The target was Competence protein c from Haemophilus influenzae.

Target sequence: MNKQIQRLAARNGLSQHLRWEMGQKPILHLQLTGHFEKTKTFLTALLANSSQLSVSRLQFIKPEDSPLQTEIIFQLDKETK

Starting antibody Fv, numbered sequentially along each chain: VH: QVQLVQSGAEVKKPGSSVKVSCKASGGSIKSFNISWVRQAPGQGLEWMGWILLIFDIRNYAQKFQGRVIITADESSNTAYMELNSLKSEDTAVYYCAKAQIGRGPHVITLNGIAFDIWGQGTMVTVSS VL: DIVLTQTPLSLPVSLGDQASISCRSSQSLLDFDGNNLLHWYLQKPGQSPKLLIYKASNRASGVPDRFSGSGSGTDFTLKISRVEAEDLGVYFCSQSVSLLRITFGAGTKLELK

Here is the predicted structure of the unmutated complex.
Amino acid sequence: MNKQIQRLAARNGLSQHLRWEMGQKPILHLQLTGHFEKTKTFLTALLANSSQLSVSRLQFIKPEDSPLQTEIIFQLDKETK
Amino acid sequence: QVQLVQSGAEVKKPGSSVKVSCKASGGSIKSFNISWVRQAPGQGLEWMGWILLIFDIRNYAQKFQGRVIITADESSNTAYMELNSLKSEDTAVYYCAKAQIGRGPHVITLNGIAFDIWGQGTMVTVSS
Amino acid sequence: DIVLTQTPLSLPVSLGDQASISCRSSQSLLDFDGNNLLHWYLQKPGQSPKLLIYKASNRASGVPDRFSGSGSGTDFTLKISRVEAEDLGVYFCSQSVSLLRITFGAGTKLELK
């Protein structure tokens, strides 16, 4: 999952930061910064292939005169195995 | 006050398509998350998908993937749901519904989806 | 998908009764912030659904205080302290812990004895 997300961000020219919060329920924080249209392309691809994703938050921040900032939080309380 | 007004009832033949409209008033659809939810006669509610128009992103329930297309038009303040390859089991009332979303200056947050405003529903009947 | 099981499926009452409706989830509905992403709707006969309770315990605007929601994780309850005629209809729970896979319970019909 991490490598797939990082490749997708790189393909769309987005800066990305992945951060794990480890605990009883692992939480993955993904932060993206980049062009509005590239972020839309990223999200469209991510959501289309999302059968195993548990997305608990989407947050969009567009400061005046700054690139779009996007936060996605994955809550990994599902076992696929 | 935000209101969602849907297009009128439709009778369709199997194999055809239907496109239901959902016009918003009292707010701009651009800043909404709009879901489509259906209810077969005498049955419960079934979520079909949503659109977040400001970013033109969509998500469809797996059951409807490939048959449903959710769109919106900012100029008419209207969302649409198109369901293709209709079958008799698609006979249902189709609702559009607006999610509660978090907003601040330059911020939109989707954290849980509760539908605070619903359209009146559109009956779609599929029969030969 | 997360399955929501409502009990009972039918709840006959007299006006003025207390009523209690259960919704049980196949998975925890807690998000990372500690919110329970479980919502309750009422569908009156011939009407669209209407939001009653969001995030397990928060009453939506205009909802009377005789409605209350409680529970956490997988087990949730909607209570009506004194049933009025306008409360009759079908109650649905819904979860949105994943924004990508929203589901509903089958419904509980609140009806007169």

Every structure and binding outcome described here was predicted by computation, and none was measured.

## Variant 1

The first edits were L:S28L/L:F32V (L: and H: mark the binder's light and heavy chains, and target residues have no prefix). L:Ser28 had grazed Lys25, while L:Phe32 lay against Ile27, Arg57 and Ile73, its backbone hydrogen-bonded to Gln75. Predicted affinity decreased. L:Leu28 made no stable contact, and L:Val32 lost Arg57 and the hydrogen bond, perhaps being too small to replace the ring.

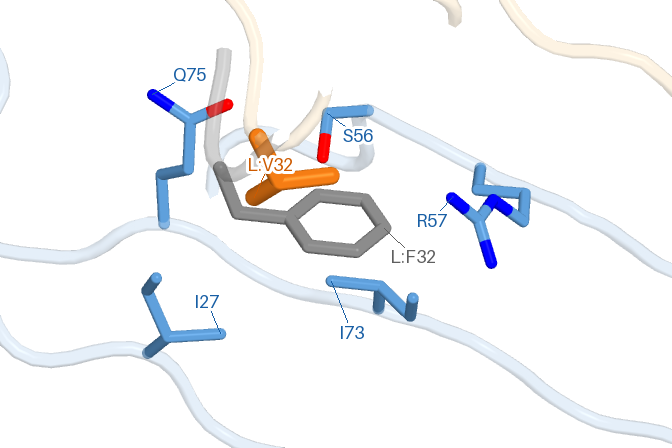
L:F32V near Ile27, Arg57 and Ile73, with the old side chain gray, the new one orange and target residues blue. These views use one predicted model apiece and draw its polar contacts as dashes; only those that persist from model to model count as bonds in the text.

## Variant 2

H:F55I/H:N111D was also made from the starting design, where H:Phe55 touched Phe36, Phe60 and Leu68, and H:Asn111 hydrogen-bonded to the Ser56 backbone. The calculation favored the pair, which became the running best. H:Ile55 kept both phenylalanine contacts, H:Asp111 formed a salt bridge with Arg57, and H:Asp56 gained one with Lys40. Charge pairing plausibly helped, though neither edit was tested alone.

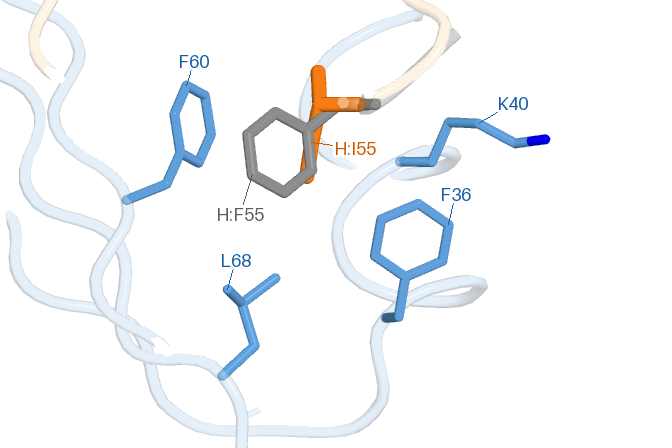
H:F55I beside Phe36, Lys40, Phe60 and Leu68.

## Variant 3

H:L110M/L:F32E replaced a leucine paired backbone to backbone with Leu58, and the ring against Ile27, Arg57 and Ile73. This was a far poorer predicted binder than the running best. Methionine preserved the leucine's contacts, and L:Glu32 bonded to Ser56 and Arg57 but no longer to Gln75. Placing a charge beside the isoleucines may have cost more than its salt bridge returned.

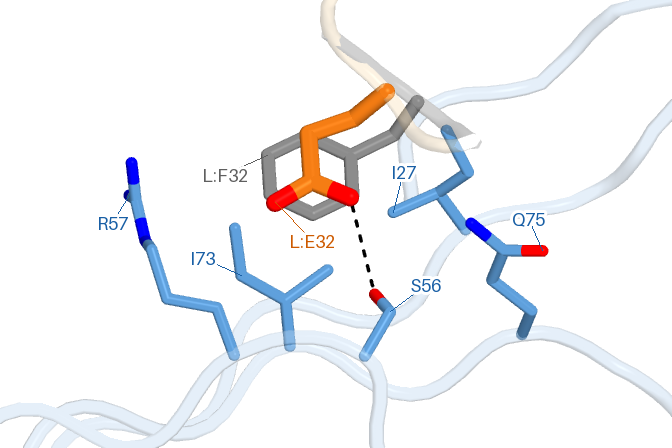
L:F32E among Ile27, Ser56, Arg57 and Ile73.

## Variant 4

In L:S28E/L:R101L, the outgoing serine had brushed Lys25, and the arginine had skimmed Ser51, Leu53 and Ser54. The modelled interface deteriorated sharply. L:Glu28 gained a salt bridge to Lys25, but L:Leu101 found no lasting partner, and the binder shifted, breaking the Lys40 bridge. The faint original contacts did not explain so large a loss.

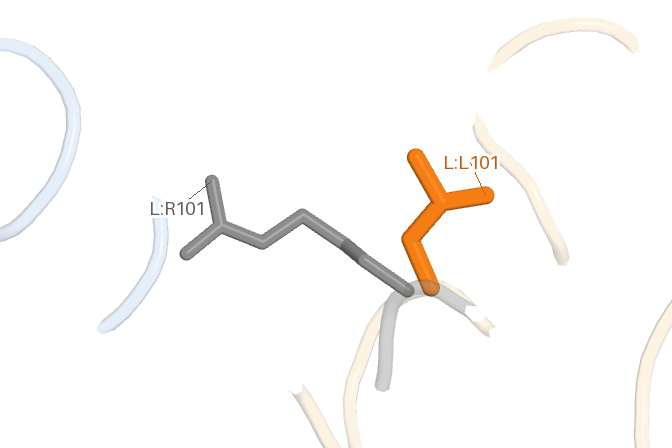
L:R101L, with the old binder laid onto the new pose and no target residue close enough to draw.

## Variant 5

Next came H:H106Y/L:F32Q. H:His106 had hydrogen-bonded to the Lys62 backbone and touched Pro63, while L:Phe32 covered Ile27, Arg57 and Ile73. The calculation strongly disfavored this variant. Tyrosine retained only Pro63 and glutamine only Ile73, so lost contacts at either site could have been responsible.

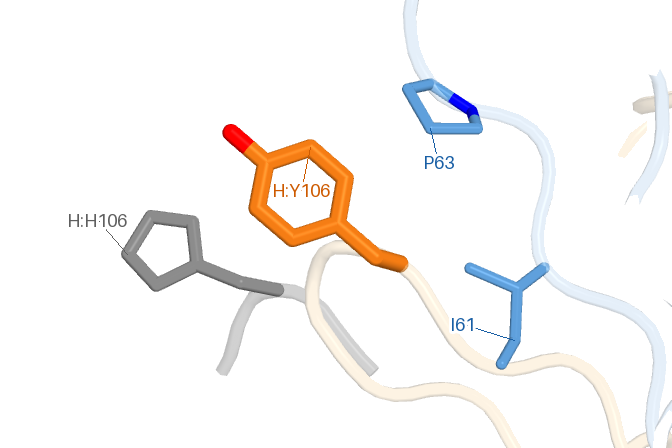
H:H106Y near Ile61 and Pro63, with the old binder overlaid on the new pose.

## Variant 6

H:I57L/H:I101L exchanged H:Ile57, which touched Leu43, and H:Ile101, which had no regular partner. The edits were predicted to be tolerated but brought no gain, so the running best stood. H:Leu57 reached Leu43 and Leu47, while H:Leu101 stayed unengaged. Similar size and hydrophobicity probably made the swaps neutral.

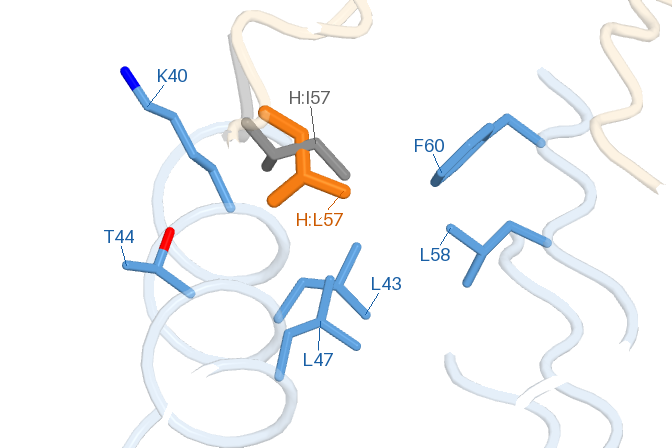
H:I57L facing Leu43, Thr44 and Leu47.

## Variant 7

H:L52I/H:D56S altered a leucine that grazed Phe60 and the aspartate paired with Lys40. Predicted affinity decreased steeply. Neither new residue held a contact, and the binder moved, taking H:Ile55 off Phe36 and H:Ile57 off Leu43. The salt bridge may have positioned this loop, although H:L52I could also have contributed.

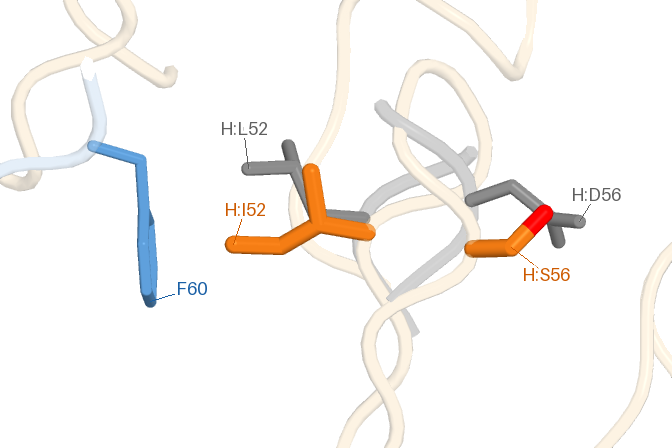
H:L52I/H:D56S near Phe60, with the old binder laid onto the new pose.

## Variant 8

The single edit L:S98N replaced a serine resting against Ser54. The modelled interface improved, making this the running best. L:Asn98 kept that contact and added hydrogen bonds to the backbone of Leu53 and Val55. Its amide probably reached main-chain groups that the shorter serine could not.

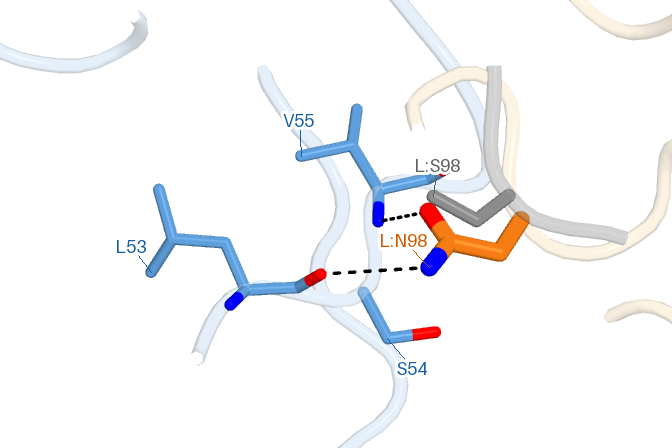
L:S98N alongside Leu53, Ser54 and Val55.

## Variant 9

Before H:I57V/L:V97I, H:Ile57 lay against Leu43 and Leu47, and L:Val97 lightly touched Val55, Ser56 and Gln75. The result was a poorer predicted binder. H:Val57 lost steady contact with the target, while L:Ile97 remained peripheral. Reduced helix packing was one possible cause, but this variant could not separate the edits.

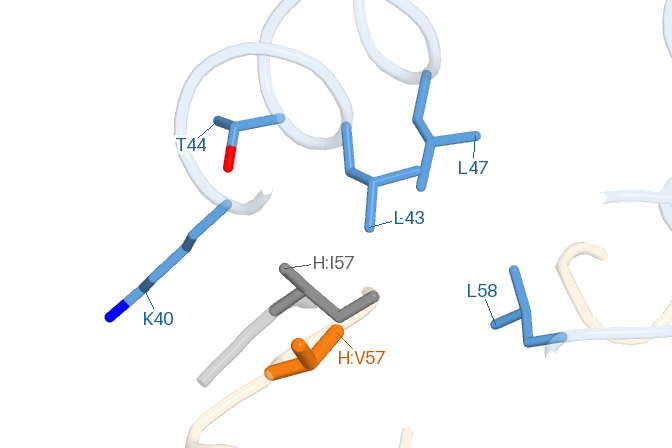
H:I57V opposite Lys40, Leu43 and Leu47.

## Variant 10

H:D111E/L:L99F enlarged the aspartate beside Arg57 and a leucine that lay along Val55, Ser56 and Arg57, its backbone bonded to that of Val55. The pair was predicted to be highly damaging. H:Glu111 scarcely reached Arg57, and L:Phe99 touched Leu58 instead of the leucine's partners. The larger side chains may have fitted poorly against this strand.

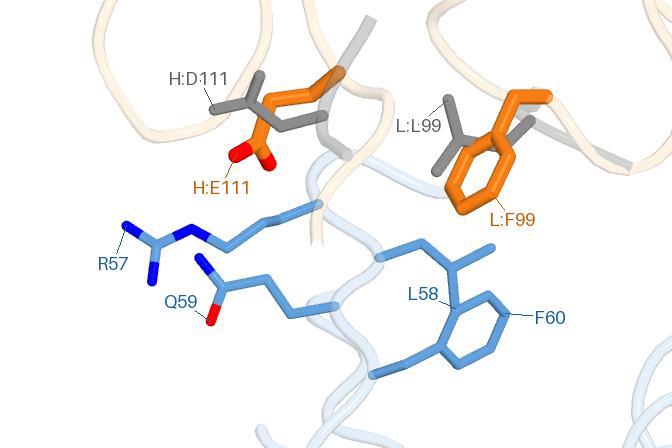
H:D111E/L:L99F near Arg57 and Leu58, with the old binder superimposed on the new pose.

## Variant 11

H:L110H/L:L99R replaced leucines whose backbones paired with Leu58 and Val55, respectively. Predicted affinity decreased greatly. H:His110 kept its pairing, but L:Arg99 bonded to Ser56 instead, and the binder repositioned and lost the Lys40 bridge. Polar side chains may have been unsuited to one or both sites.

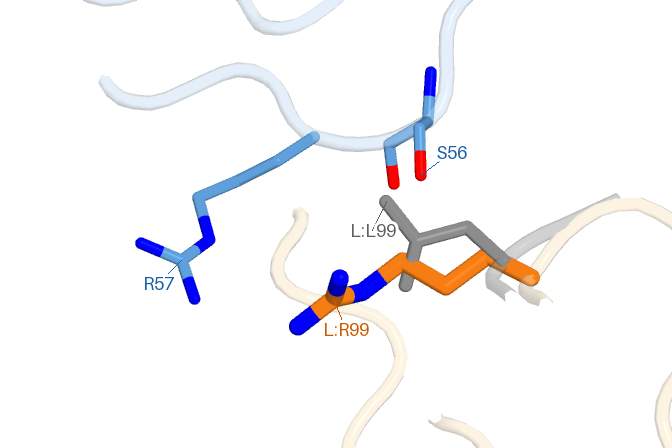
L:L99R by Ser56 and Arg57, with the old binder laid onto the new pose.

## Variant 12

H:I57V was now tried alone, shortening the side chain that met Leu43 and Leu47. Predicted affinity was essentially unchanged, and the edit was not kept. H:Val57 touched Lys40 and Leu43, and H:Ile55 also reached Leu43. The loss in variant 9 therefore probably arose from L:V97I or the combination.

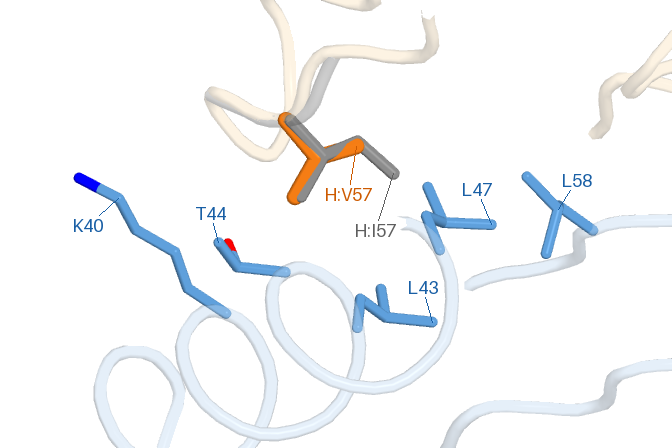
H:I57V near Lys40, Leu43 and Leu47.

## Variant 13

L:N98M exchanged the asparagine bonded to the backbone of Leu53 and Val55. It was heavily disfavored by the calculation. Methionine touched Val55 without those bonds, and the binder settled differently, drawing H:Ile57 away from Leu43 and Leu47. Together with variant 8, this suggested that the amide mattered more than length.

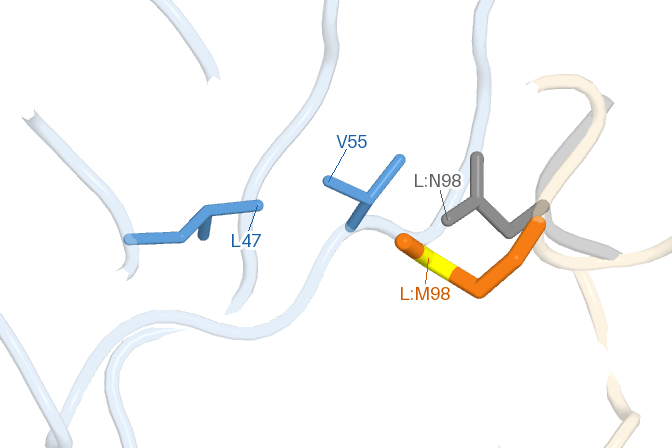
L:N98M near Leu47 and Val55, with the old binder overlaid on the new pose.

## Variant 14

H:V107Y put a ring where valine had contacted Gln59 and Ile61. The calculation showed no clear preference, leaving the running best in place. Tyrosine kept only Ile61, so its extra bulk apparently found room but offered nothing useful.

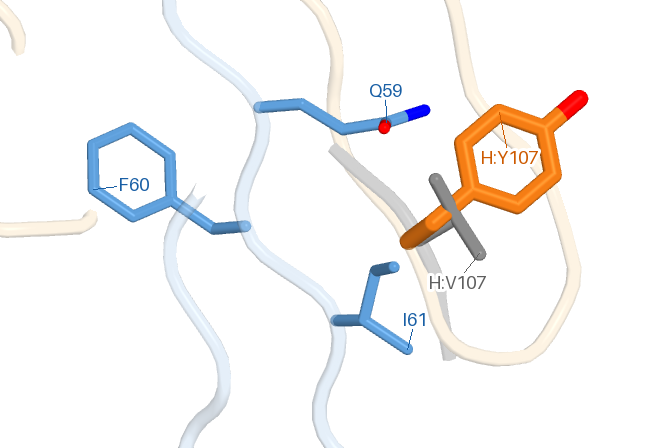
H:V107Y beside Gln59, Phe60 and Ile61.

## Variant 15

H:I108Q/L:L37V changed an isoleucine that touched Phe60 and paired with its backbone, plus a leucine without stable target contact. The pair was predicted to be advantageous and became the running best. H:Gln108 kept only the backbone bond, while H:Leu52 and H:Ile54 closed onto Phe60 and H:Ile55 reached Leu43. This repacking may explain the gain. L:Val37 stayed off the target, but an indirect contribution remained possible.

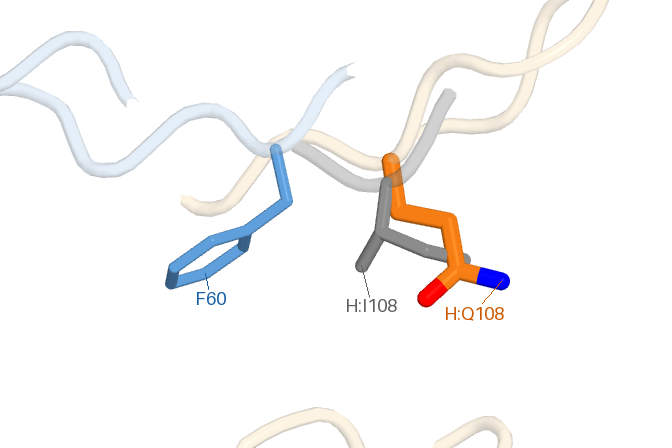
H:I108Q next to Phe60.

## Variant 16

H:I57V/H:G112A trimmed the isoleucine against Leu43 and Leu47 and added a methyl to a glycine that brushed Ser56. The modelled interface neither improved nor deteriorated appreciably, and neither edit was retained. H:Val57 met Lys40 and Leu47, while H:Ala112 had no steady partner. Valine seemingly preserved enough helix contact.

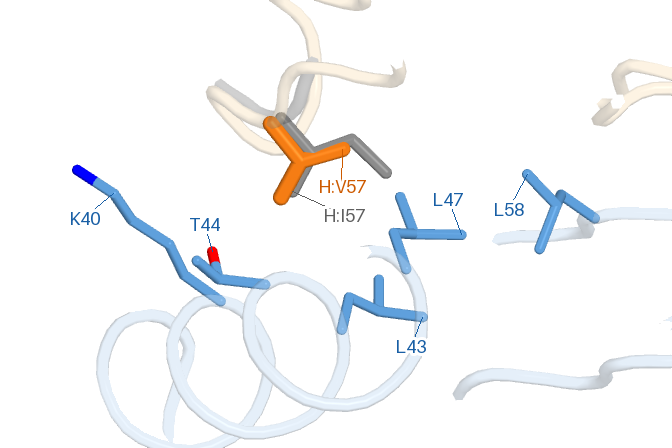
H:I57V with Lys40, Leu43, Thr44 and Leu47.

## Variant 17

In H:I55D/H:D111N, the outgoing isoleucine had nestled among Phe36, Lys40, Leu43 and Phe60, and the aspartate had paired with Arg57. A much poorer predicted binder resulted. The pose changed, H:Asp55 touched Phe36 and Leu68, H:Asn111 only grazed Ser56 and Arg57, and the Lys40 bridge broke. A charge in a hydrophobic patch and the lost ion pairs were both plausible causes.

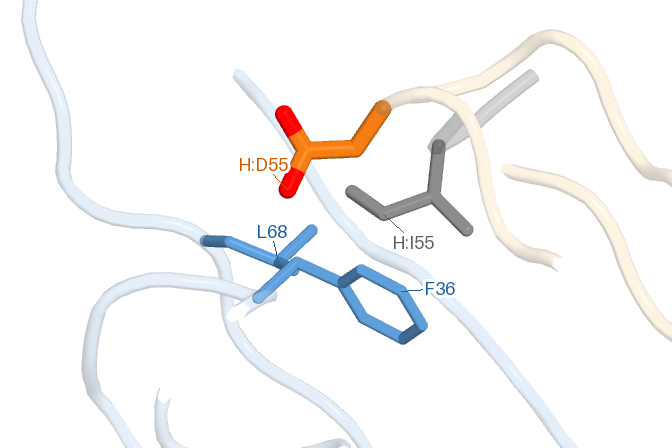
H:I55D near Phe36 and Leu68, with the old binder laid onto the new pose.

## Variant 18

L:L99W changed only the leucine lying along Val55, Ser56 and Arg57. The edit was predicted to be severely damaging. The binder could not be placed reliably, so no new contacts could be read. As phenylalanine and arginine had also appeared here in strongly disfavored variants, the site probably had little room beyond leucine.

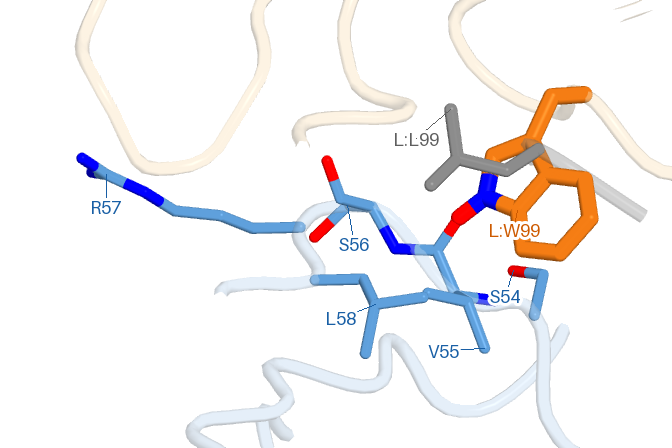
L:L99W with target residues Ser54 through Leu58.

## What the predictions favored

The overall best was variant 15, a far better predicted binder than the start, with a confidently modelled interface. It carried H:F55I/H:I108Q/H:N111D/L:L37V/L:S98N.

Final sequence: VH: QVQLVQSGAEVKKPGSSVKVSCKASGGSIKSFNISWVRQAPGQGLEWMGWILLIIDIRNYAQKFQGRVIITADESSNTAYMELNSLKSEDTAVYYCAKAQIGRGPHVQTLDGIAFDIWGQGTMVTVSS VL: DIVLTQTPLSLPVSLGDQASISCRSSQSLLDFDGNNVLHWYLQKPGQSPKLLIYKASNRASGVPDRFSGSGSGTDFTLKISRVEAEDLGVYFCSQSVNLLRITFGAGTKLELK

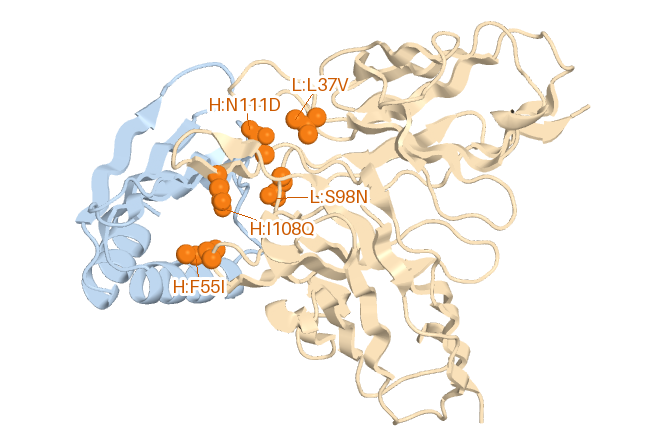
The final complex, with the target pale blue, the binder pale orange and side chains that differ from the start as orange spheres.

The predictions favored a binder that followed the target's backbone, pairing L:Leu99 with Val55, H:Leu110 with Leu58, H:Gln108 with Phe60 and H:His106 with Lys62. The amide of L:Asn98 extended this bonding and was the only gain traced to a single edit.

Around that core, the favored designs placed aliphatic side chains at H:52, H:54, H:55 and H:57 against Phe36, Leu43, Leu47 and Phe60, and an aromatic ring at L:32 over Ile27 and Ile73. Aspartates met the positive charges, with H:Asp56 at Lys40 and both H:Asp111 and L:Asp33 at Arg57. Leucine or valine was tolerated at H:57, as was tyrosine at H:107.

The clearest things to avoid were enlarging L:Leu99 and removing the amide of L:Asn98. Paired edits also argued, less directly, against replacing L:Phe32, H:Asp56, H:His106 or H:Asp111, or putting a charge at H:55. A new salt bridge did not ensure higher predicted affinity when existing contacts were lost along the way.